Biochemist: The target is a bacterial DUF4440 domain-containing protein: MDMKKVLDDFDAAYNEAFDRGDAAGCAAFFTEDVLLMAPGEPMTRGRKAFEDAYRSRMEASTGGTHSNALVEYGVDGDLAYQVGTFAISGSDSPEQGKFVNVLKRQADGTWKVAVSIFNGDRP

The starting design is an 84-residue minibinder: GLKYIDAKVTFTDEDGKEHTGVTNDYEEGTPYALAVRYAAYFVENLIDDDMTDEEIIEKFEERMEKVAAKKNMKADVEVKVKDR

Backbone model:
Amino acid sequence: MDMKKVLDDFDAAYNEAFDRGDAAGCAAFFTEDVLLMAPGEPMTRGRKAFEDAYRSRMEASTGGTHSNALVEYGVDGDLAYQVGTFAISGSDSPEQGKFVNVLKRQADGTWKVAVSIFNGDRP
Amino acid sequence: GLKYIDAKVTFTDEDGKEHTGVTNDYEEGTPYALAVRYAAYFVENLIDDDMTDEEIIEKFEERMEKVAAKKNMKADVEVKVKDR
């Protein structure tokens, strides 16, 4: 298994859904009981809470194109992690930041994010 | 220093019912509270040394007007720019 390719493809598909404003499509990349730690927000649990939060984020956004760069990753059995950077370009609110995800392999062999934390680089 | 947005936004629906979000209440997770905090976050990412407080406020008000329109609501914005 080429885990770097799996994670790169995962990130690209997620960003495509995000850029088209598809909050439900984004949420599908996450486990039902995902933990999300977004900047300036309390920790939330659950795919539904994730979807609601991201719909609100998308409503407050002026758009742009999201891209990721994978910095580090690891896998052991059904557990993986990824560390990366993200960027939003082509909007009037450009941003750069970083993230860490913990992923779990599902019974069907796909990977979903179980824990996610991210924040921008601006002080 | 670093500037940030301190705001209270009241959304009023077609029936006159009000919903409020504030930038400094991190315990509240309603769609209104999240929208206000995310809008503040996105506008704060735009701030540079050349922007006046009034320009920052105008960008936040414009963004809240767009959010309210997407919700089919009106927004009443009380906003200040503060230093960290």

Where do they meet?

Structural biologist: The structures and binding effects all come from computational models, not measurements. The binder's first helix lays Leu34, Tyr38 and Phe42 against the target helix around Ser56, Arg57 and Ala60. Binder Arg37 pairs with target Glu41, and binder Tyr41 reaches target Pro39 and Glu95. From the second helix, Arg63 and Lys71 form salt bridges with target Asp92 and Glu59, respectively.

Biochemist: Call the best design so far the incumbent, and compare each mutant with it. What happens with arginine in place of binder Tyr41 and asparagine in place of Val67?

Structural biologist: Predicted affinity decreases sharply. Tyr41 hydrogen-bonds to target Glu95 and Val67 rests on target Ala60, but the mutant has no reliable placement, so I can't describe new contacts or blame either swap alone.

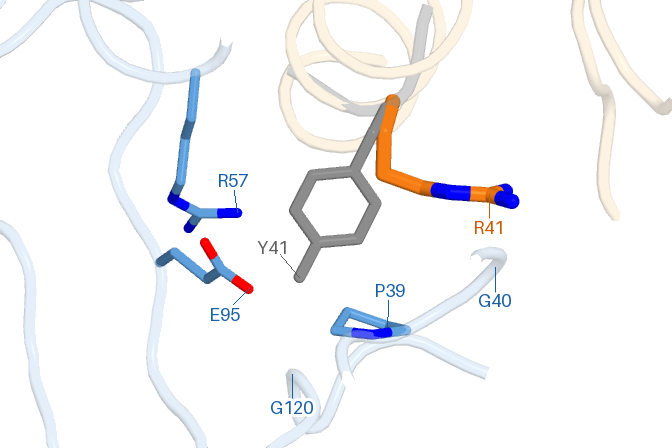
Arginine (orange) in place of Tyr41 (gray), overlaid on the earlier pose, with target residues including Pro39, Arg57 and Glu95 in blue. Here and below, any dashes link polar atoms that lie close in one sampled model; the text follows the consensus of the predictions, so the two can differ.

Biochemist: What about asparagine in place of Lys71?

Structural biologist: That mutant is expected to be a far weaker binder, and its position on the target is uncertain. Short, neutral asparagine cannot reproduce the lysine's salt bridge with target Glu59, which suggests that this pairing matters.

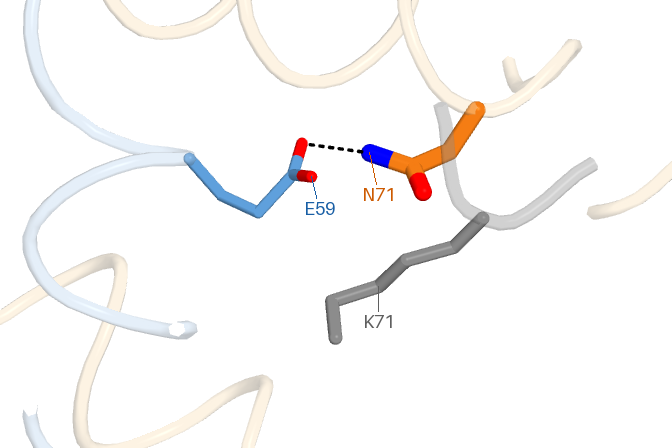
Asparagine in place of Lys71, beside target Glu59.

Biochemist: And tryptophan in place of Val67?

Structural biologist: It ranks lower. Valine fits against target Ala60, where a bulky indole may lack room, though there is no dependable pose to confirm that.

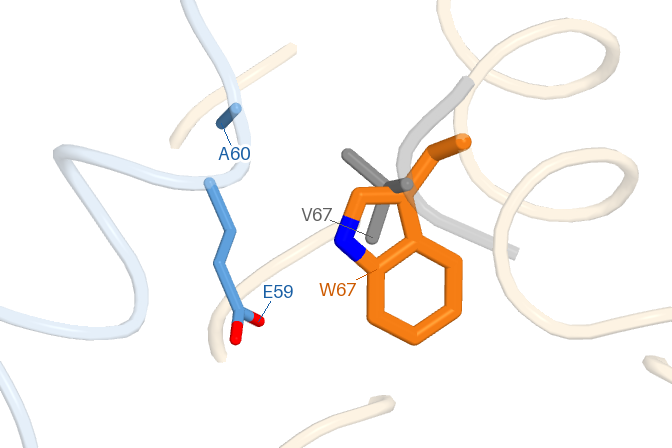
Tryptophan in place of Val67, with target Glu59 and Ala60.

Biochemist: How about asparagine in place of Phe42, with methionine in place of Arg63?

Structural biologist: The pair is computed to be unfavorable. Phe42 covers target Arg57, Ala60 and Ser61, while Arg63 pairs with target Asp92 and hydrogen-bonds to Ser93 and the Ala60 backbone. Losing either the ring or the charge could hurt, and the new contacts are unresolved.

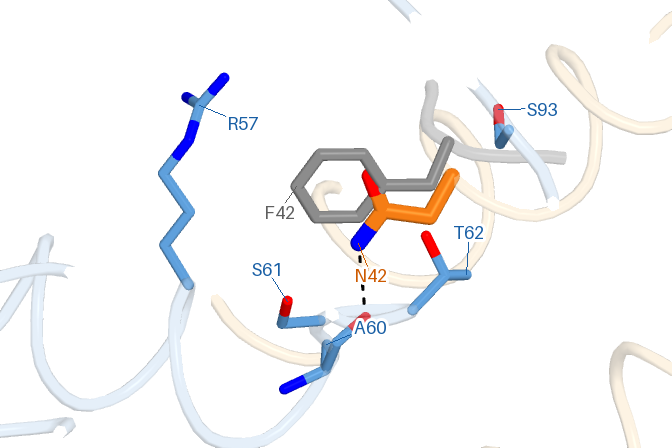
Asparagine in place of Phe42, near target Arg57, Ala60 and Ser61.

Biochemist: Suppose arginine in place of Tyr41 comes with aspartate in place of Glu44?

Structural biologist: Predicted affinity increases, making this the incumbent. Arg41 turns the hydrogen bond with target Glu95 into a salt bridge, though it sits near the like charge of target Arg57. Asp44 gives up a backbone hydrogen bond to target Arg122, and binder Asn45 gains one. Since the same arginine fares badly alongside Asn67, its companion swap evidently matters.

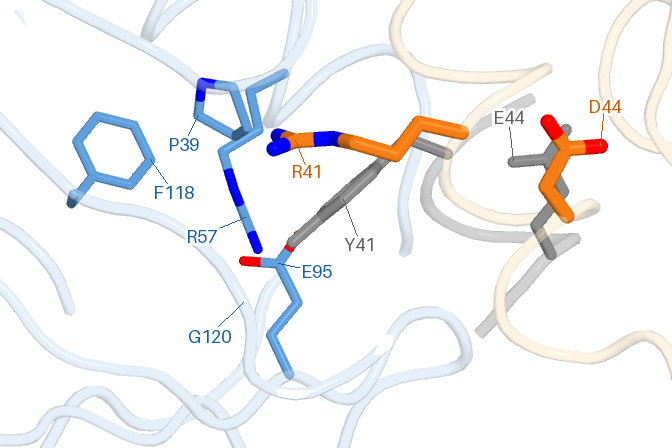
Arginine in place of Tyr41 and aspartate in place of Glu44, with target Pro39, Arg57 and Glu95.

Biochemist: What comes of lysine in place of Tyr26, leucine in place of Arg41 and phenylalanine in place of Val67?

Structural biologist: They are predicted to destabilize the complex greatly. Leucine cannot pair with target Glu95, lysine removes the ring lying on target Gly40, and phenylalanine may crowd target Ala60. Without a trustworthy pose, each remains only a possible cause.

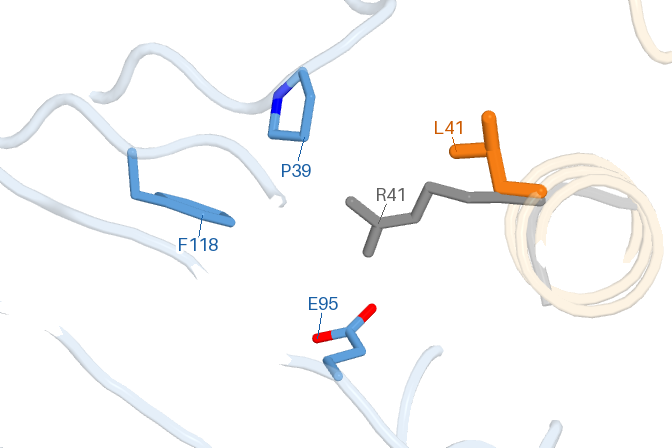
Leucine in place of Arg41, overlaid on the earlier pose, with target Pro39, Glu95 and Phe118.

Biochemist: And isoleucine in place of Ala35?

Structural biologist: This mutant is expected to be a stronger binder and becomes the incumbent. Alanine, on the first helix, only grazes target Ser56 and Ala60, whereas isoleucine settles against Ser56 and Glu59. Filling that space apparently outweighs some lost packing from the binder's second helix.

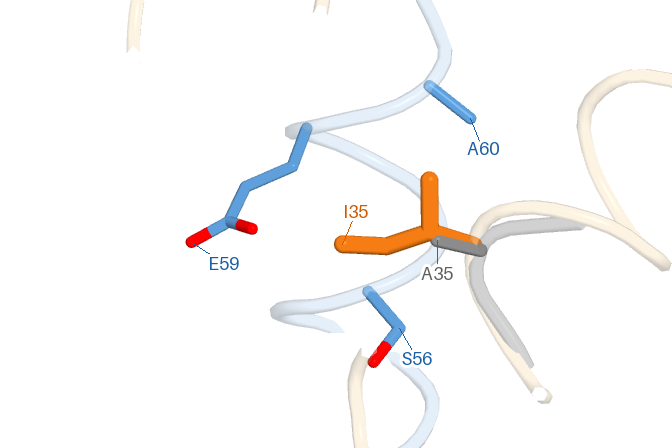
Isoleucine in place of Ala35, with target Ser56, Glu59 and Ala60.

Biochemist: What about glutamine in place of Tyr38 and tyrosine in place of Arg41?

Structural biologist: That ranks far lower, and the binder shifts. Tyr38 lies across target Ala53, Ser56 and Arg57. Glutamine still leans on Arg57 and makes hydrogen bonds, including one to target Glu41, while Tyr41 regains its bond to target Glu95. These polar contacts seem a poor trade for the ring at 38 and the charge at 41.

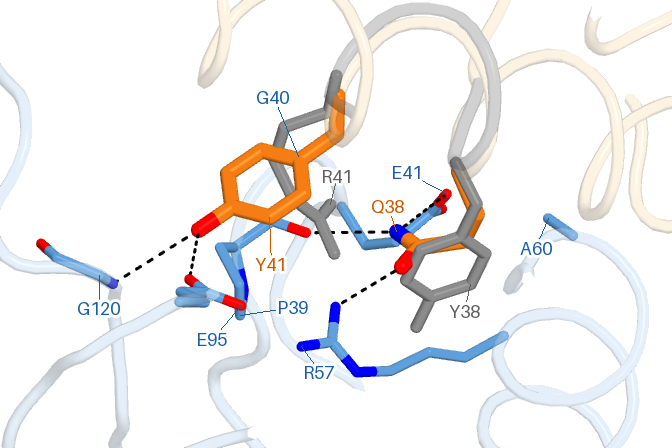
Glutamine in place of Tyr38 and tyrosine in place of Arg41, with target Pro39, Glu41, Arg57 and Glu95.

Biochemist: Take arginine in place of Tyr38, asparagine in place of Arg41 and arginine in place of Lys71.

Structural biologist: Predicted affinity decreases steeply, with no credible bound arrangement. Arg38 might repel target Arg57 where tyrosine packs, Asn41 may fall short of target Pro39, and Arg71 may meet target Glu59 differently. I can't separate those effects.

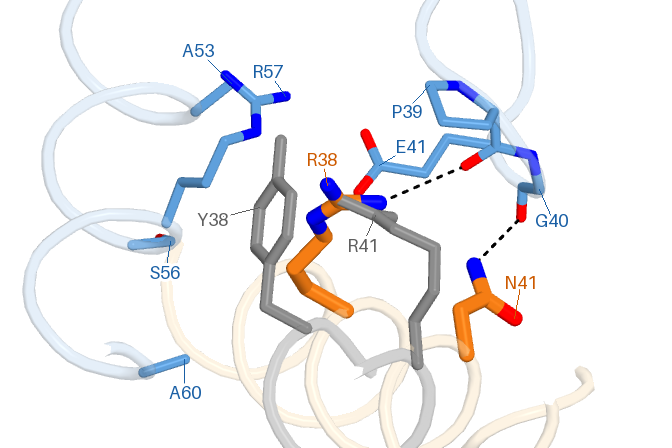
Arginine in place of Tyr38 and asparagine in place of Arg41, near target Pro39, Ser56 and Arg57.

Biochemist: How do arginine in place of Lys8, isoleucine in place of Tyr26 and lysine in place of Gly29 fare?

Structural biologist: Together they are computed to be favorable, and all pass into the incumbent. In a binder loop, Ile26 keeps the tyrosine's contact with target Pro42 but not Gly40, and Lys29 newly brushes target Pro42 and Thr44. Position 8, on a strand, stays out of contact. These modest changes don't clearly explain the gain.

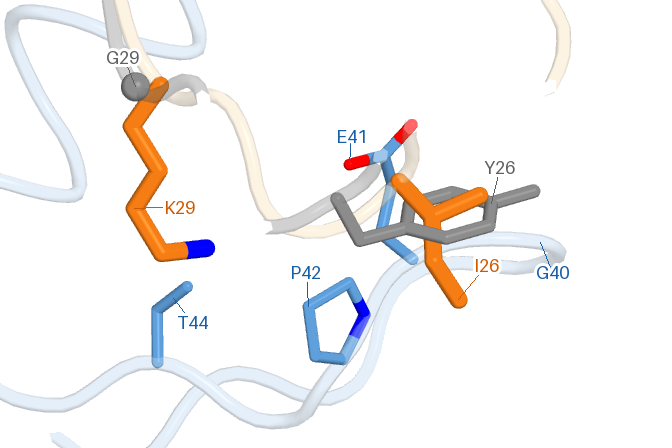
Isoleucine in place of Tyr26 and lysine in place of Gly29, with target Gly40, Pro42 and Thr44.

Biochemist: And serine in place of Leu2, isoleucine in place of Val43 and glycine in place of Asn72?

Structural biologist: Predicted affinity is essentially unchanged, so the incumbent stays. None of these positions holds a lasting contact with the target before or after.

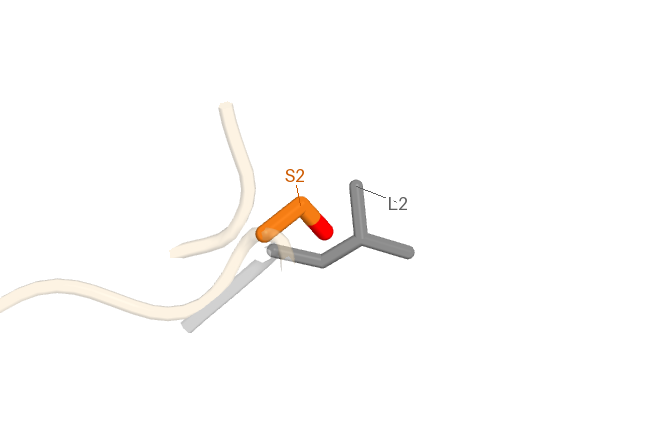
Serine in place of Leu2, with no target residue near enough to show.

Biochemist: What about phenylalanine in place of Tyr32 and aspartate in place of Phe42?

Structural biologist: The combination is predicted to destabilize the complex. Asp42 trades the ring's broad packing for a salt bridge with target Arg57 and a hydrogen bond to Ser93, while binder Arg37 loses its bridge to target Glu41. Position 32 has no consistent target contact, so any effect there is probably indirect.

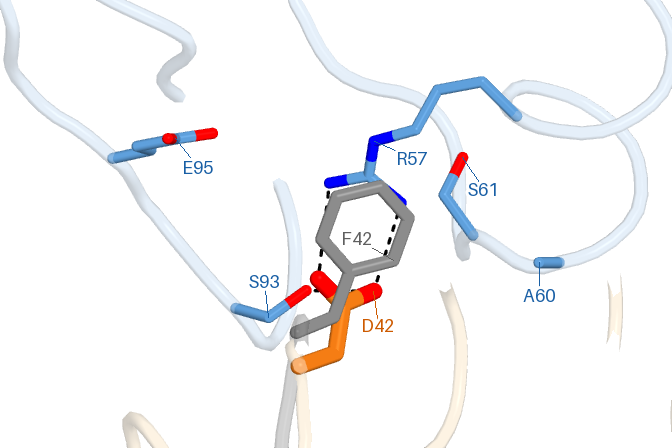
Aspartate in place of Phe42, with target Arg57, Ala60, Ser61 and Ser93.

Biochemist: Does isoleucine in place of Val43 do anything alone?

Structural biologist: It ranks about level with the incumbent and isn't kept. Neither side chain engages the target, and a new contact between binder Arg63 and target Thr62 brings no evident benefit.

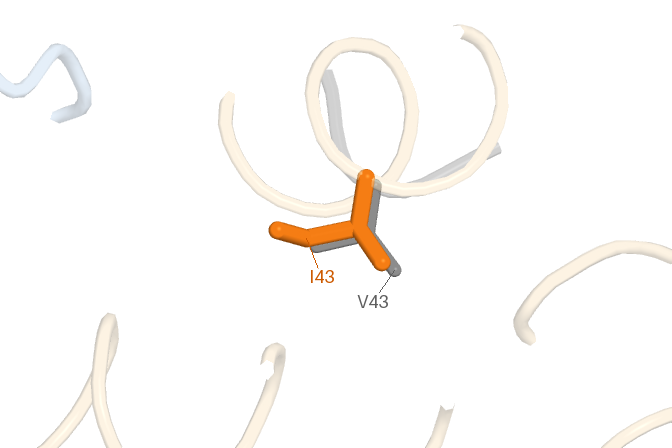
Isoleucine in place of Val43, with no target residue close enough to draw.

Biochemist: Consider tryptophan in place of Tyr38, valine in place of Ala39 and tryptophan in place of Asn45.

Structural biologist: That is computed to be strongly unfavorable. Trp38 adds packing on target Pro39 and Phe118, Val39 on Ala60, and Trp45 on Glu95 and Arg122. However, binder Pro31 loses its backbone hydrogen bond to target Ser56, and binder Phe42 leaves target Arg57. The combined bulk may disturb the existing fit.

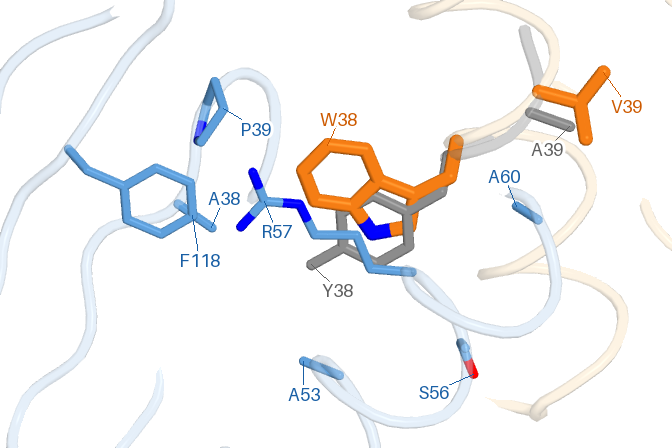
Tryptophan in place of Tyr38 and valine in place of Ala39, with target Pro39, Arg57, Ala60 and Phe118.

Biochemist: What if aspartate in place of Phe42 comes with glycine in place of Asp50?

Structural biologist: This pair is predicted to stabilize the complex, giving a new incumbent. Asp42 again bridges to target Arg57, but now binder Arg37 keeps its own bridge. Binder Leu34 also gains packing on target Ala53, and Tyr38 on target Glu41 and Ser56. Position 50 is in a loop without steady target contact; perhaps glycine helps the helix settle, or offsets the added negative charge. Asp42 alone cannot take the credit.

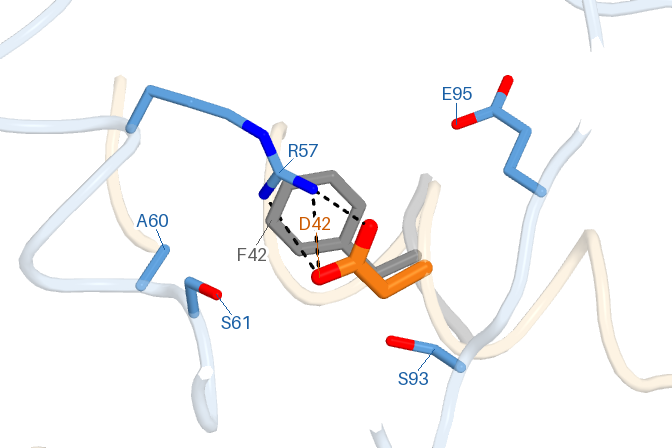
Aspartate in place of Phe42, near target Arg57 and Ser93.

Biochemist: And glycine in place of Asn72 by itself?

Structural biologist: The swap is computed to be roughly neutral and isn't carried forward. That fits a loop position where neither residue engages the target.

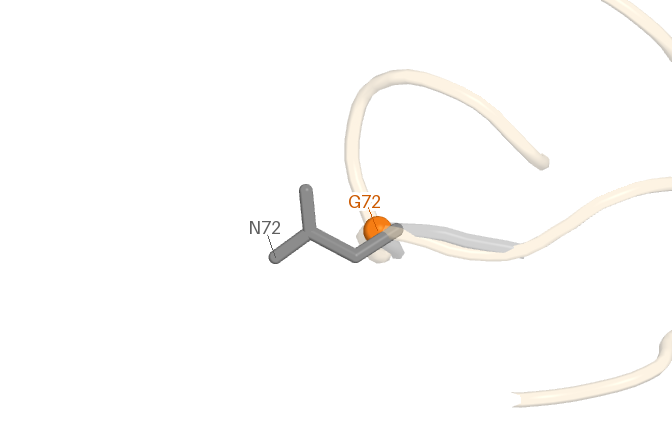
Glycine in place of Asn72, with no target residue within drawing range.

Biochemist: What about valine in place of Arg41?

Structural biologist: A much weaker binder is expected. Arginine lies against target Pro39 and pairs with Glu95, while valine contacts neither, presumably lacking the reach and charge. The bridge from binder Arg37 to target Glu41 disappears too.

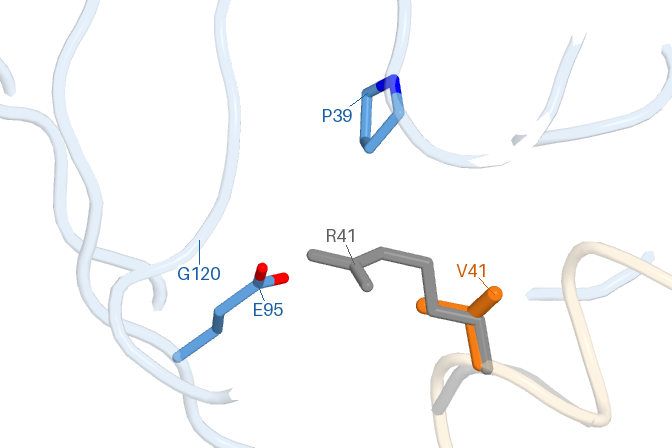
Valine in place of Arg41, with target Pro39, Glu95 and Gly120.

Biochemist: Which design comes out best overall?

Structural biologist: The one carrying Arg8, Ile26, Lys29, Ile35, Arg41, Asp42, Asp44 and Gly50. It ranks far higher than the start, with a confidently predicted interface: GLKYIDARVTFTDEDGKEHTGVTNDIEEKTPYALIVRYAARDVDNLIDDGMTDEEIIEKFEERMEKVAAKKNMKADVEVKVKDR

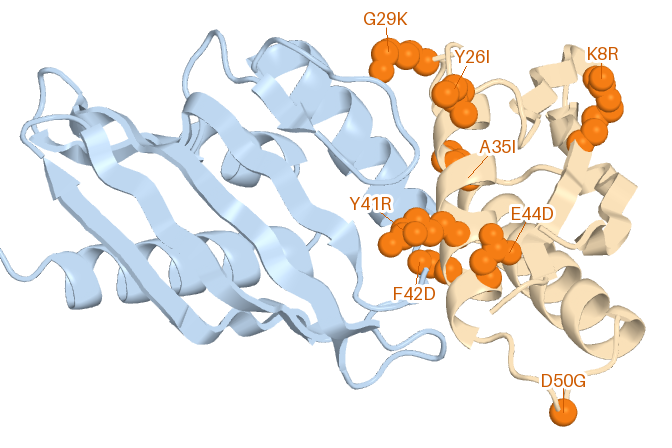
The final complex, with the target pale blue, the binder pale orange and side chains that differ from the start as orange spheres.

Biochemist: So what does this target want from a binder?

Structural biologist: The predictions favor close packing on the target helix, surrounded by complementary charges. Binder Leu34, Ile35 and Tyr38 supply aliphatic and aromatic surface along target Ala53 to Ala60, joined by a compact valine at 67. Position 41 favors a long, positive side chain that reaches target Pro39 and Glu95, and position 71 a lysine facing target Glu59. Binder Arg37 pairs with target Glu41, and Arg63 and Lys66 with target Asp92, while binder Asn45 and Ile47 make backbone hydrogen bonds to target Arg122. Aspartate at 42 can pair with target Arg57, but whether it is favored depends on the accompanying swap.

The predictions argue against short, neutral residues at 41 or 71 and large rings at 67. They also favor keeping Tyr38, although its replacements all come with other swaps. Extra contacts appear to be worth little when they disturb the fit already there.